The target was a PAS domain-containing protein from Pinirhizobacter.

Target sequence: MEGGLKALHFVDLNTLLDQPWVFDEDARQRLNAWDEGVIIANATGELVYANPPAMAMHGTIRLGAVPDDYSLLHGLFTVEGRPFPSPDLPLVRAVRHGETVLESRWRIRRPDGSVLAATGSAYPLHDEDGNRVGGILLCVPMDSAGQEKPATS

Starting minibinder sequence: SELAREARRRLRPGLLARVHRLVQAEMAELARQGRFDEAGRVIEEVIEEAAADPEISLRAFLHTVIALNSLLGAFRGWLRRRRRR

Here is the predicted structure of the unmutated complex.
């Protein structure tokens, strides 16, 4: 594949999360070009990065938001329509408990009032010594039938 | 492994979870046998195979790399705590 994916792998996002302002420009540019939403939180769960697809999905993403505020600030609801409880959010589980959360589903009420169904997976991030230093969420919209909206075959 | 390579070619909902589970199980078995260097290499080999696959989509590669690097980080933490006893 292209060297951009290998550069992201070799940059080791775990190490960069200890110093998020040194997250290098090449990695940021590559994440900005991806067609899936990417959201990264540091070790305390503060949001430190969201790429354009993630911003588009949510309408707004408040960098610096802490886990207890994710649902209120971003309009996050369960598939049943309840406000999404913070402890159950995929990214919170990854950051706080080291859980790998695969193919979770939720709904987003955007600031304009529209509602988007989403699916995503969250992963804990670790430094070189294996200490948990944050989490990453990969997310995409779903159609009304609950299927991902893939870009291509 | 061949199973991991097959799953990487067509990332679908559920296939990533299966690849993640299979790799984790292989690492755990090797670690149980005391073969820690080989357990750590399982992750690297799957990522190298994905990077070398000309048919892998960008999406499938990204999900594979992120998921397996997270698993490797957790393994390194476990191994370090075991060695500090």
């Amino acid at each position: 594949m292209e060297g951009g994916l290998k550069a992201l792998h070799f940059v080791d996002l775990n190490t960069l999360l200890d110093q998020p302002w040194v997250f290098d420009e090449d990695a940021r540019q590559r994440l900005n070009a991806w067609d899936e939403g990417v959201i990264i939180a540091n070790a305390t769960g503060e949001l430190v990065y969201a790429n354009p697809p993630a911003m588009a999905m949510h309408g707004t993403i408040r960098l610096g938001a802490v886990p207890d505020d994710y649902s209120l600030l971003h309009g996050l609801f369960t598939v049943e329509g309840r406000p999404f409880p913070s402890p159950d959010l995929p990214l919170v589980r990854a950051v706080r408990h080291g859980e790998t959360v695969l193919e979770s589903r939720w709904r987003i009420r955007r600031p304009d009032g529209s509602v988007l169904a989403a699916t995503g997976s969250a992963y804990p991030l670790h430094d070189e010594d294996g200490n948990r230093v944050g989490g990453i969420l990969l997310c995409v919209p779903m159609d009304s039938a609950g299927q991902e909206k893939p870009a291509t075959s | 492994s061949e199973l991991a390579r097959e799953a990487r070619r067509r990332l679908r909902p559920g296939l990533l979870a299966r690849v993640h589970r299979l790799v984790q199980a292989e690492m755990a078995e090797l670690a149980r046998q005391g073969r820690f260097d080989e357990a750590g290499r399982v992750i690297e080999e799957v990522i190298e195979e994905a990077a070398a696959d000309p048919e892998i989509s960008l999406r499938a590669f990204l999900h594979t790399v992120i998921a397996l690097n997270s698993l490797l980080g957790a393994f390194r933490g476990w191994l370090r705590r075991r060695r500090r006893r």

All structures and binding outcomes described here were computed, and none was measured.

Round 1 combined F61Y and G73L in the binder's fourth helix, and predicted affinity decreased sharply. F61 had only grazed target K6, and G73 had lain lightly against target H126 and G130. The mutant had no reliable bound pose. Leucine may have been too bulky for a site held by glycine, but the added hydroxyl at 61 could also have contributed.

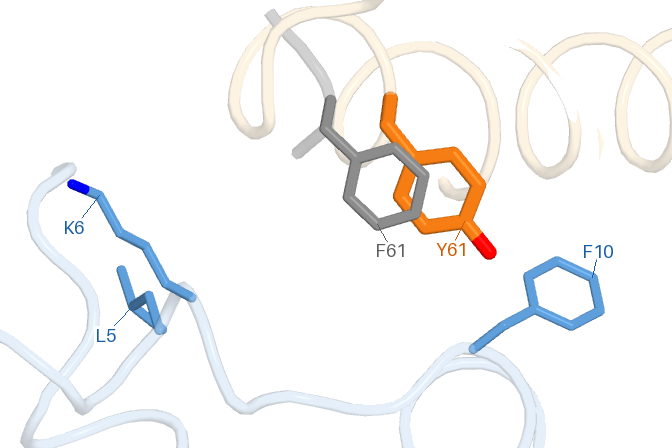
F61Y near target L5, K6 and F10, with the old side chain in gray, the new one in orange and target residues in blue. Each close-up shows one of several predicted models, with close polar atoms joined by dashes; a bond that most other predictions lack is treated as absent in the text.

Round 2 paired G77A with R80K, late in the same helix, and ranked far lower than the starting design. G77 had skimmed target loop residues D129 and G130, while R80 had packed against D129 and formed a salt bridge with it. No dependable complex emerged. Lysine kept the charge, so its shorter reach or crowding by the new methyl at 77 were possible causes.

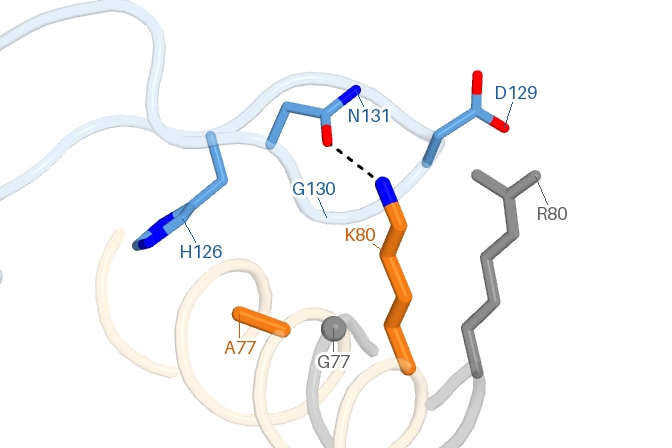
R80K and G77A with target H126, D129, G130 and N131.

In round 3, D53G and L58V decreased predicted affinity. D53, in a binder loop, had no stable target contact, and L58, early in helix 4, had only brushed target L5 and W34. The mutant's placement was uncertain, and these faint contacts did not explain the loss.

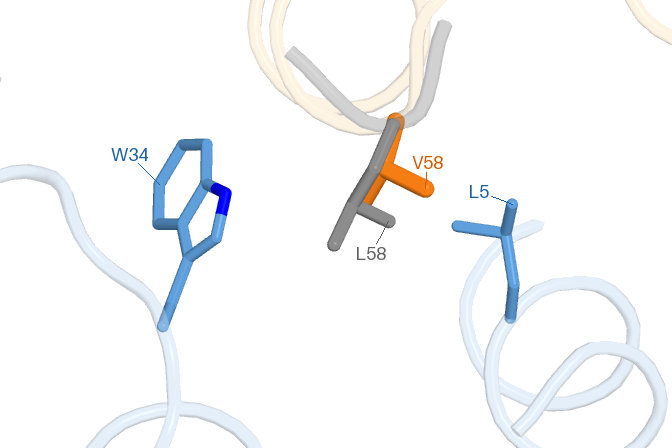
L58V beside target L5 and W34.

Round 4 introduced L62F in helix 4, and predicted affinity increased. Leucine had packed against target W34 alone, whereas phenylalanine also reached L31 and L138. The larger ring appeared to fill more of this hydrophobic patch, and the mutant became the working design.

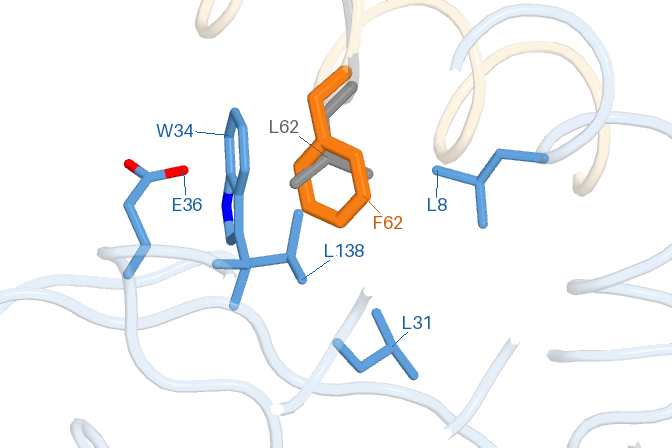
L62F among target L8, L31, W34, E36 and L138.

Round 5 tested G73A, which ranked lower than the working design. Alanine pressed against target H126, which glycine had barely reached. Binder H63 gained a hydrogen bond to target Y123, and binder R80 gained one to the backbone of target E128, but binder I66 lost its packing on target L138. Even a methyl here may have nudged the helix out of its seat, consistent with the leucine result in round 1.

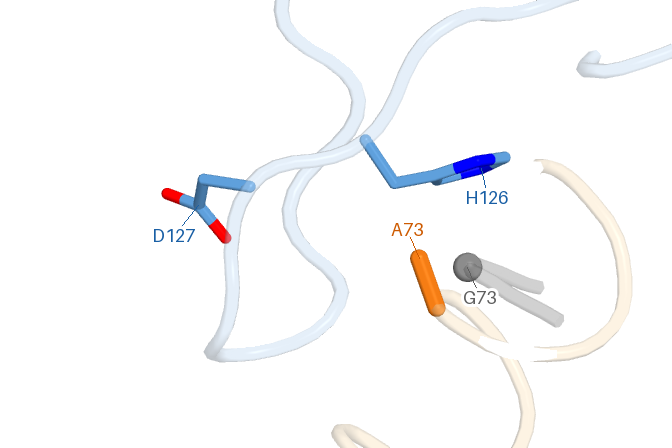
G73A next to target H126 and D127.

Round 6 brought F61L and I66L together in helix 4, and the pair ranked higher. Position 61 gave up its packing on target K6. At 66, leucine kept the contacts with target strand residues Y123, I136 and L138 but no longer touched L13. Binder H63 now packed on target Y123 and hydrogen-bonded to it, while binder S70 switched its hydrogen bond from the backbone of target P124 to T100. The helix seemed to have settled more favorably, though neither mutation could be credited alone. Both joined L62F in the working design.

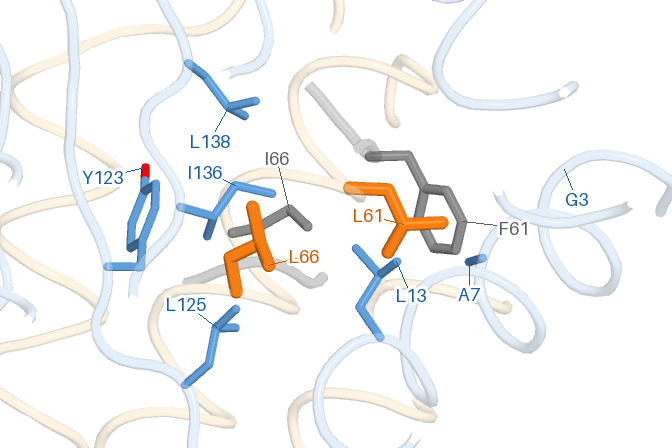
I66L and F61L with nearby target residues, including L13, Y123, I136 and L138.

With S70N and G77D in round 7, predicted affinity decreased steeply. S70 had hydrogen-bonded to target T100 and rested on P124, and G77 had lain close to target D129 and G130. The mutant could not be placed with confidence. Asparagine may have been too large for the serine's site, or aspartate may have crowded the loop and repelled D129.

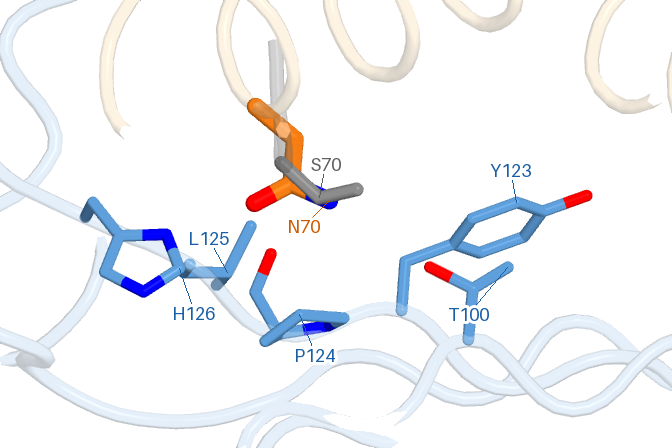
S70N near target T100, Y123, P124, L125 and H126.

F75Y, in round 8, left predicted affinity essentially unchanged. Neither ring made a lasting target contact from this helix 4 position, so the hydroxyl apparently had little to offer. The working design kept F75.

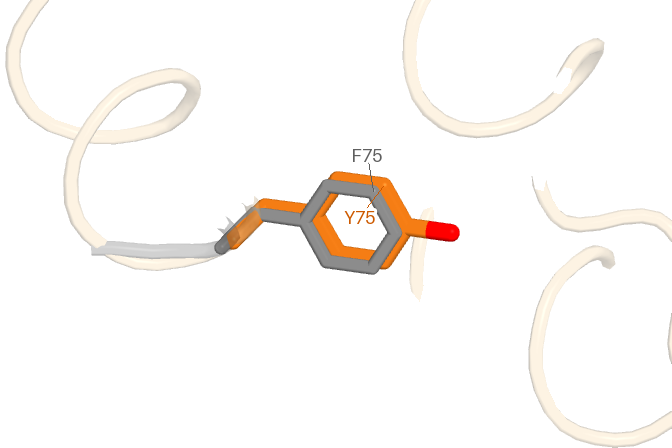
F75Y, with no target residue close enough to draw.

Round 9 tried L58P, which ranked about level with the working design and was not kept. Proline packed on target W34 as leucine had. Binder N69 gained contact with target F10, while binder R59 lost its salt bridge to target E36. Proline usually disrupts helices, but was probably tolerated here near the helix start, where the backbone NH it lacks is less needed.

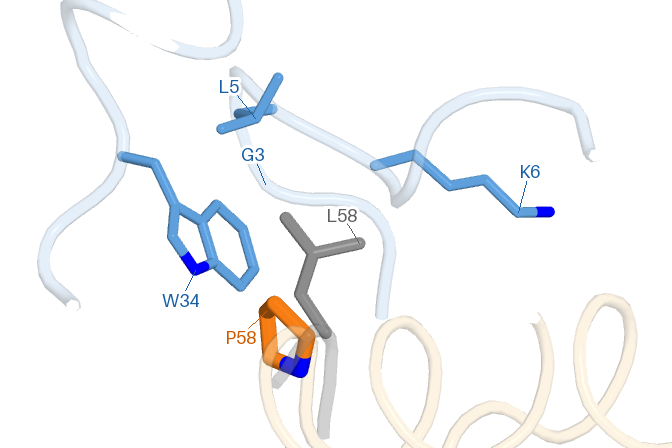
L58P with target G3, L5, K6 and W34.

Round 10 made A67D, and predicted affinity decreased heavily. The alanine, in the middle of helix 4, had packed against target Y123, and with aspartate no credible pose remained. A larger, charged group pressed against that ring would likely have been both cramped and cut off from water.

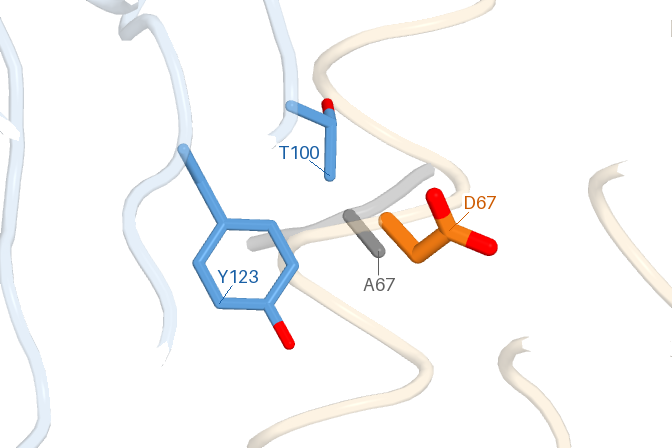
A67D beside target T100 and Y123.

In round 11, F62N made little difference to the ranking and was not adopted. Phenylalanine had by then been touching target F10, L13, L31, W34 and L138, whereas asparagine retained only W34. Packing of binder P13 on target E103 and of binder H63 on target Y123 also disappeared. The contacts did not explain this tolerance, which showed that the ring was not indispensable in this background.

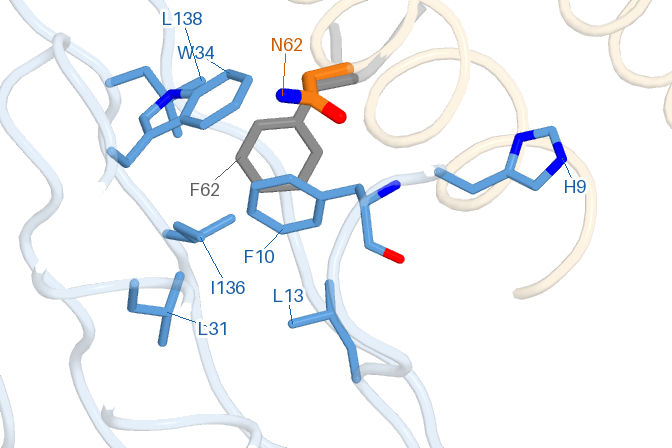
F62N amid target residues including F10, L13, L31, W34 and L138.

Round 12 tested L66T, and the design ranked lower. Threonine still touched target Y123, I136 and L138. Binder F62 picked up target V38, and binder S70 gained packing on target Y123 and a hydrogen bond to the P124 backbone. However, binder H63 lost its hold on target Y123, and binder L16 left target L102. A shorter, more polar, β-branched side chain probably seated the helix less well on this hydrophobic surface.

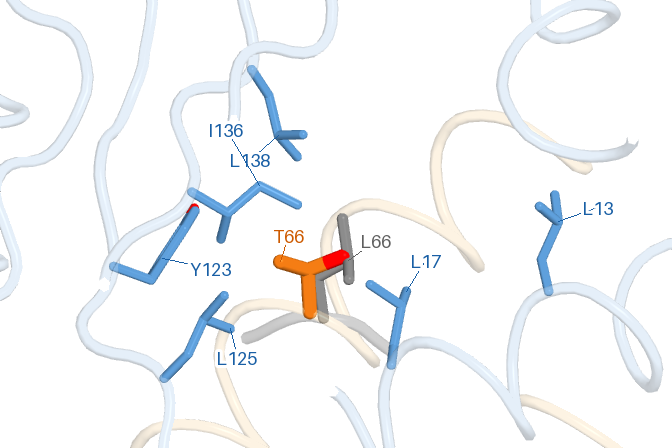
L66T with target L13, L17, Y123, L125, I136 and L138.

Round 13 combined F62M with the reversion L66I, and predicted affinity decreased. Methionine kept only target W34 from the ring's contacts, while isoleucine had the same partners as leucine. Binder P13 and L16 lost their packing on target E103 and L102, respectively. As with threonine at 66, binder H63 lost its hydrogen bond to target Y123 and binder S70 bonded to the target P124 backbone. That repetition hinted at an effect of β-branching, though methionine may have shared the cost.

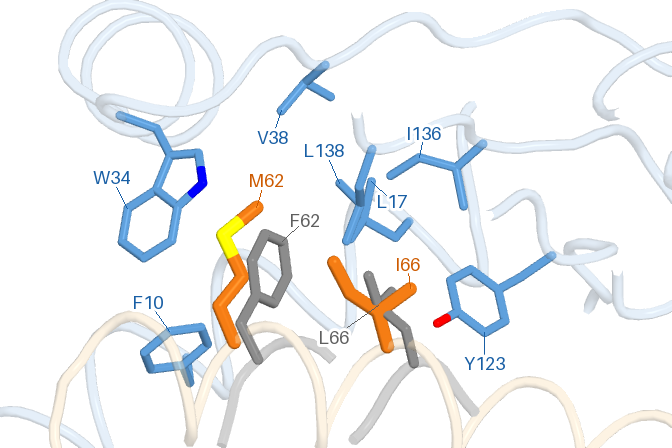
F62M and L66I with target residues including W34, Y123, I136 and L138.

R59L ranked far lower in round 14. From early in helix 4, the arginine had formed salt bridges with target loop residues D35, E36 and E148. Leucine packed on target W34 and E36 but could not pair with the acids, and binder H63 stopped packing on target Y123. Replacing a complementary charge with a hydrophobic group was the likely cause.

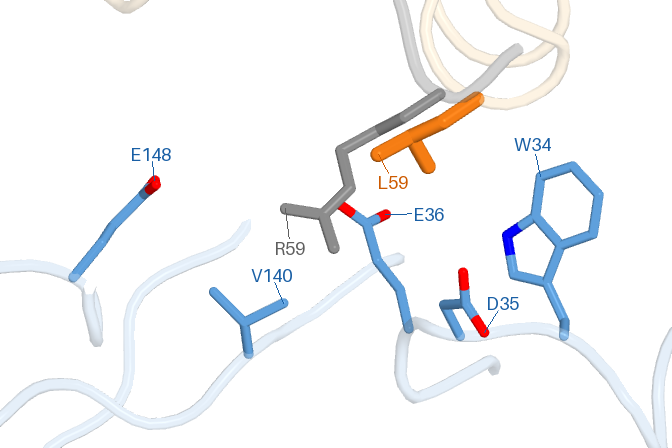
R59L facing target W34, D35, E36, V140 and E148.

Round 15 placed P54I in the binder loop before helix 4, and predicted affinity decreased greatly. Neither residue contacted the target consistently, so the interface offered no explanation. Proline's rigid backbone may have helped shape the loop.

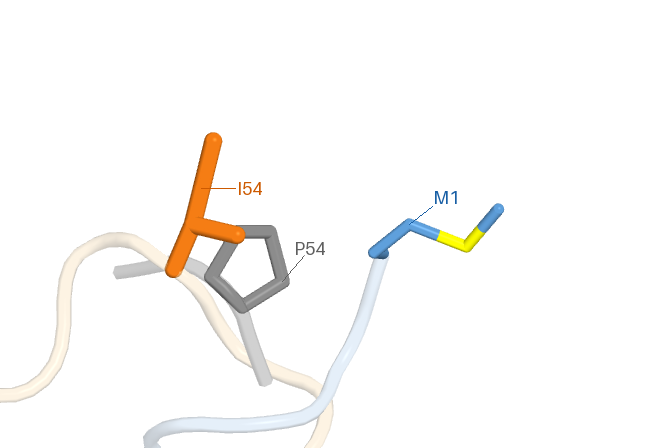
P54I near target M1.

Round 16 made P13G in the binder's first helix, and predicted affinity increased. Proline had packed on target E103, whereas glycine had no persistent contact, and binder R59 gained packing on target W34. Removing proline may have relaxed the local backbone, although the contacts alone did not account for the gain. P13G was carried into the working design.

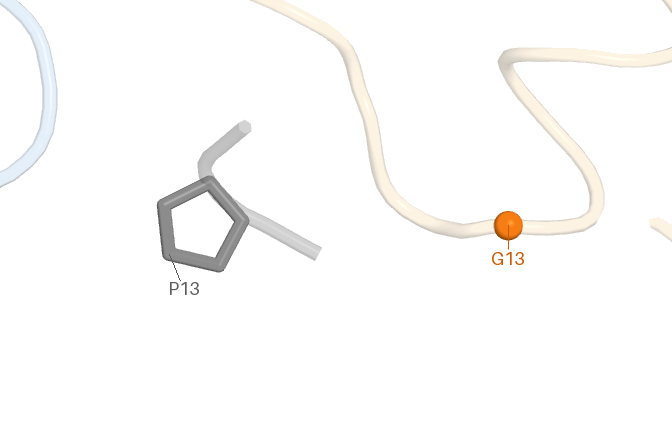
P13G, with the old binder laid onto the new pose and no target residue close enough to draw.

Round 17 applied L58P to this updated design, and predicted affinity held roughly steady. Leucine had packed on target K6 and W34, and proline kept only K6. The contact between position 58 and W34 therefore seemed dispensable, but the working design retained leucine.

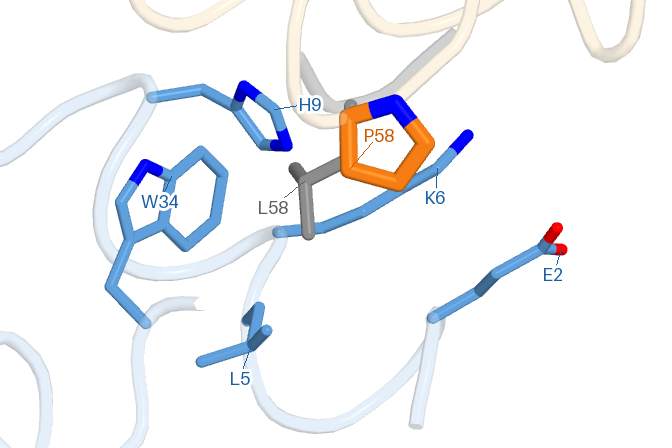
L58P with target E2, L5, K6, H9 and W34.

In round 18, R59E decreased predicted affinity. Glutamate preserved the packing on target W34 and E36, but lost the salt bridges to D35, E36 and E148 and put a negative charge near D35. Together with R59L, this suggested that the site favored a positive charge. The contacts did not show why charge reversal cost less than leucine had in the earlier background.

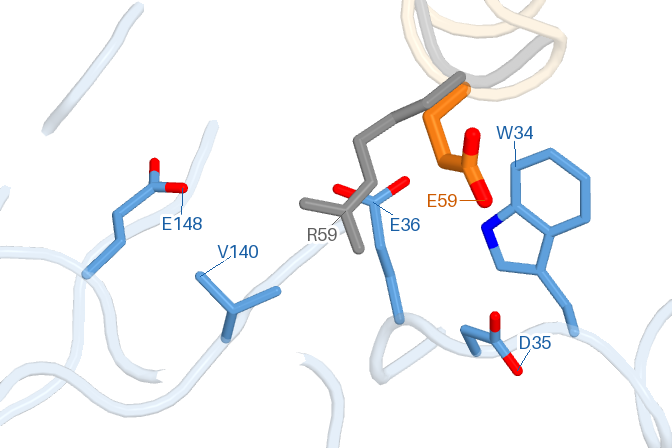
R59E facing target W34, D35, E36, V140 and E148.

Round 19 paired G40A in helix 3 with F75Y in helix 4, and the ranking was about the same. Neither position engaged the target before or after, although binder F62 lost its contact with target L13. Neither mutation was kept.

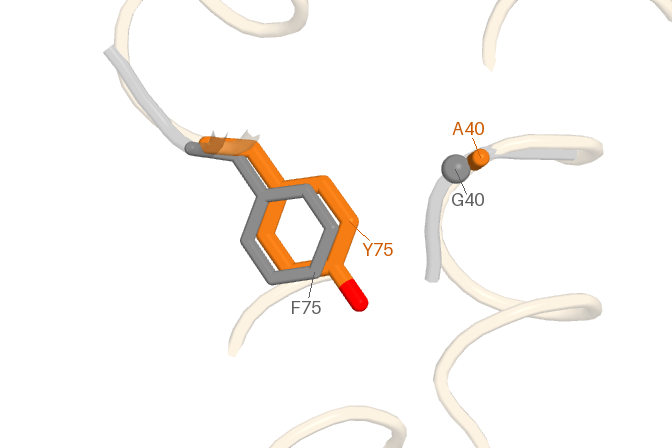
G40A and F75Y, with no target residue close enough to draw.

The best design was the one from round 16, carrying P13G, F61L, L62F and I66L. It ranked far higher than the start, and its interface was predicted with confidence.

Final sequence: SELAREARRRLRGGLLARVHRLVQAEMAELARQGRFDEAGRVIEEVIEEAAADPEISLRALFHTVLALNSLLGAFRGWLRRRRRR

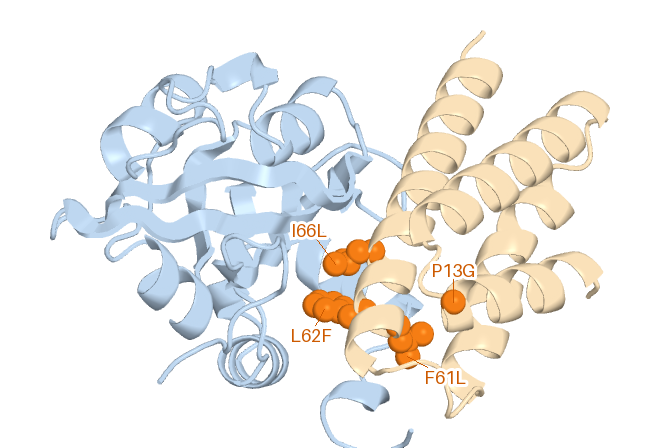
The final complex, with the target in pale blue, the binder in pale orange and the side chains that differ from the start as orange spheres.

Against this target, the predictions favored an interface carried mainly by helix 4, with a hydrophobic center and polar contacts on either side. Binder position 59 called for a positive side chain, here arginine, facing target D35, E36 and E148. At 62, phenylalanine covered target L13, L31, W34 and L138 and outranked leucine, although asparagine later did about as well. At 66, leucine suited target Y123, I136 and L138 better than threonine, and probably better than isoleucine. Target Y123 also took a small alanine at binder 67 and a hydrogen bond from binder H63, which bonded to target E36 as well.

The favored design also kept binder S70 bonded to target T100 and binder R80 against target D129, though neither was mutated alone. Binder V65 packed on target L13, and in helix 2, L16 and H20 rested on target L102 and T100. Away from direct contact, the predictions preferred glycine to proline at binder 13 and proline to isoleucine at 54, while 40, 58 and 75 tolerated some change. They argued against removing the positive charge at 59, putting an acid at 67, or adding bulk at 73 and possibly 77, where glycines let the helix lie close to the target loop around H126 and D129.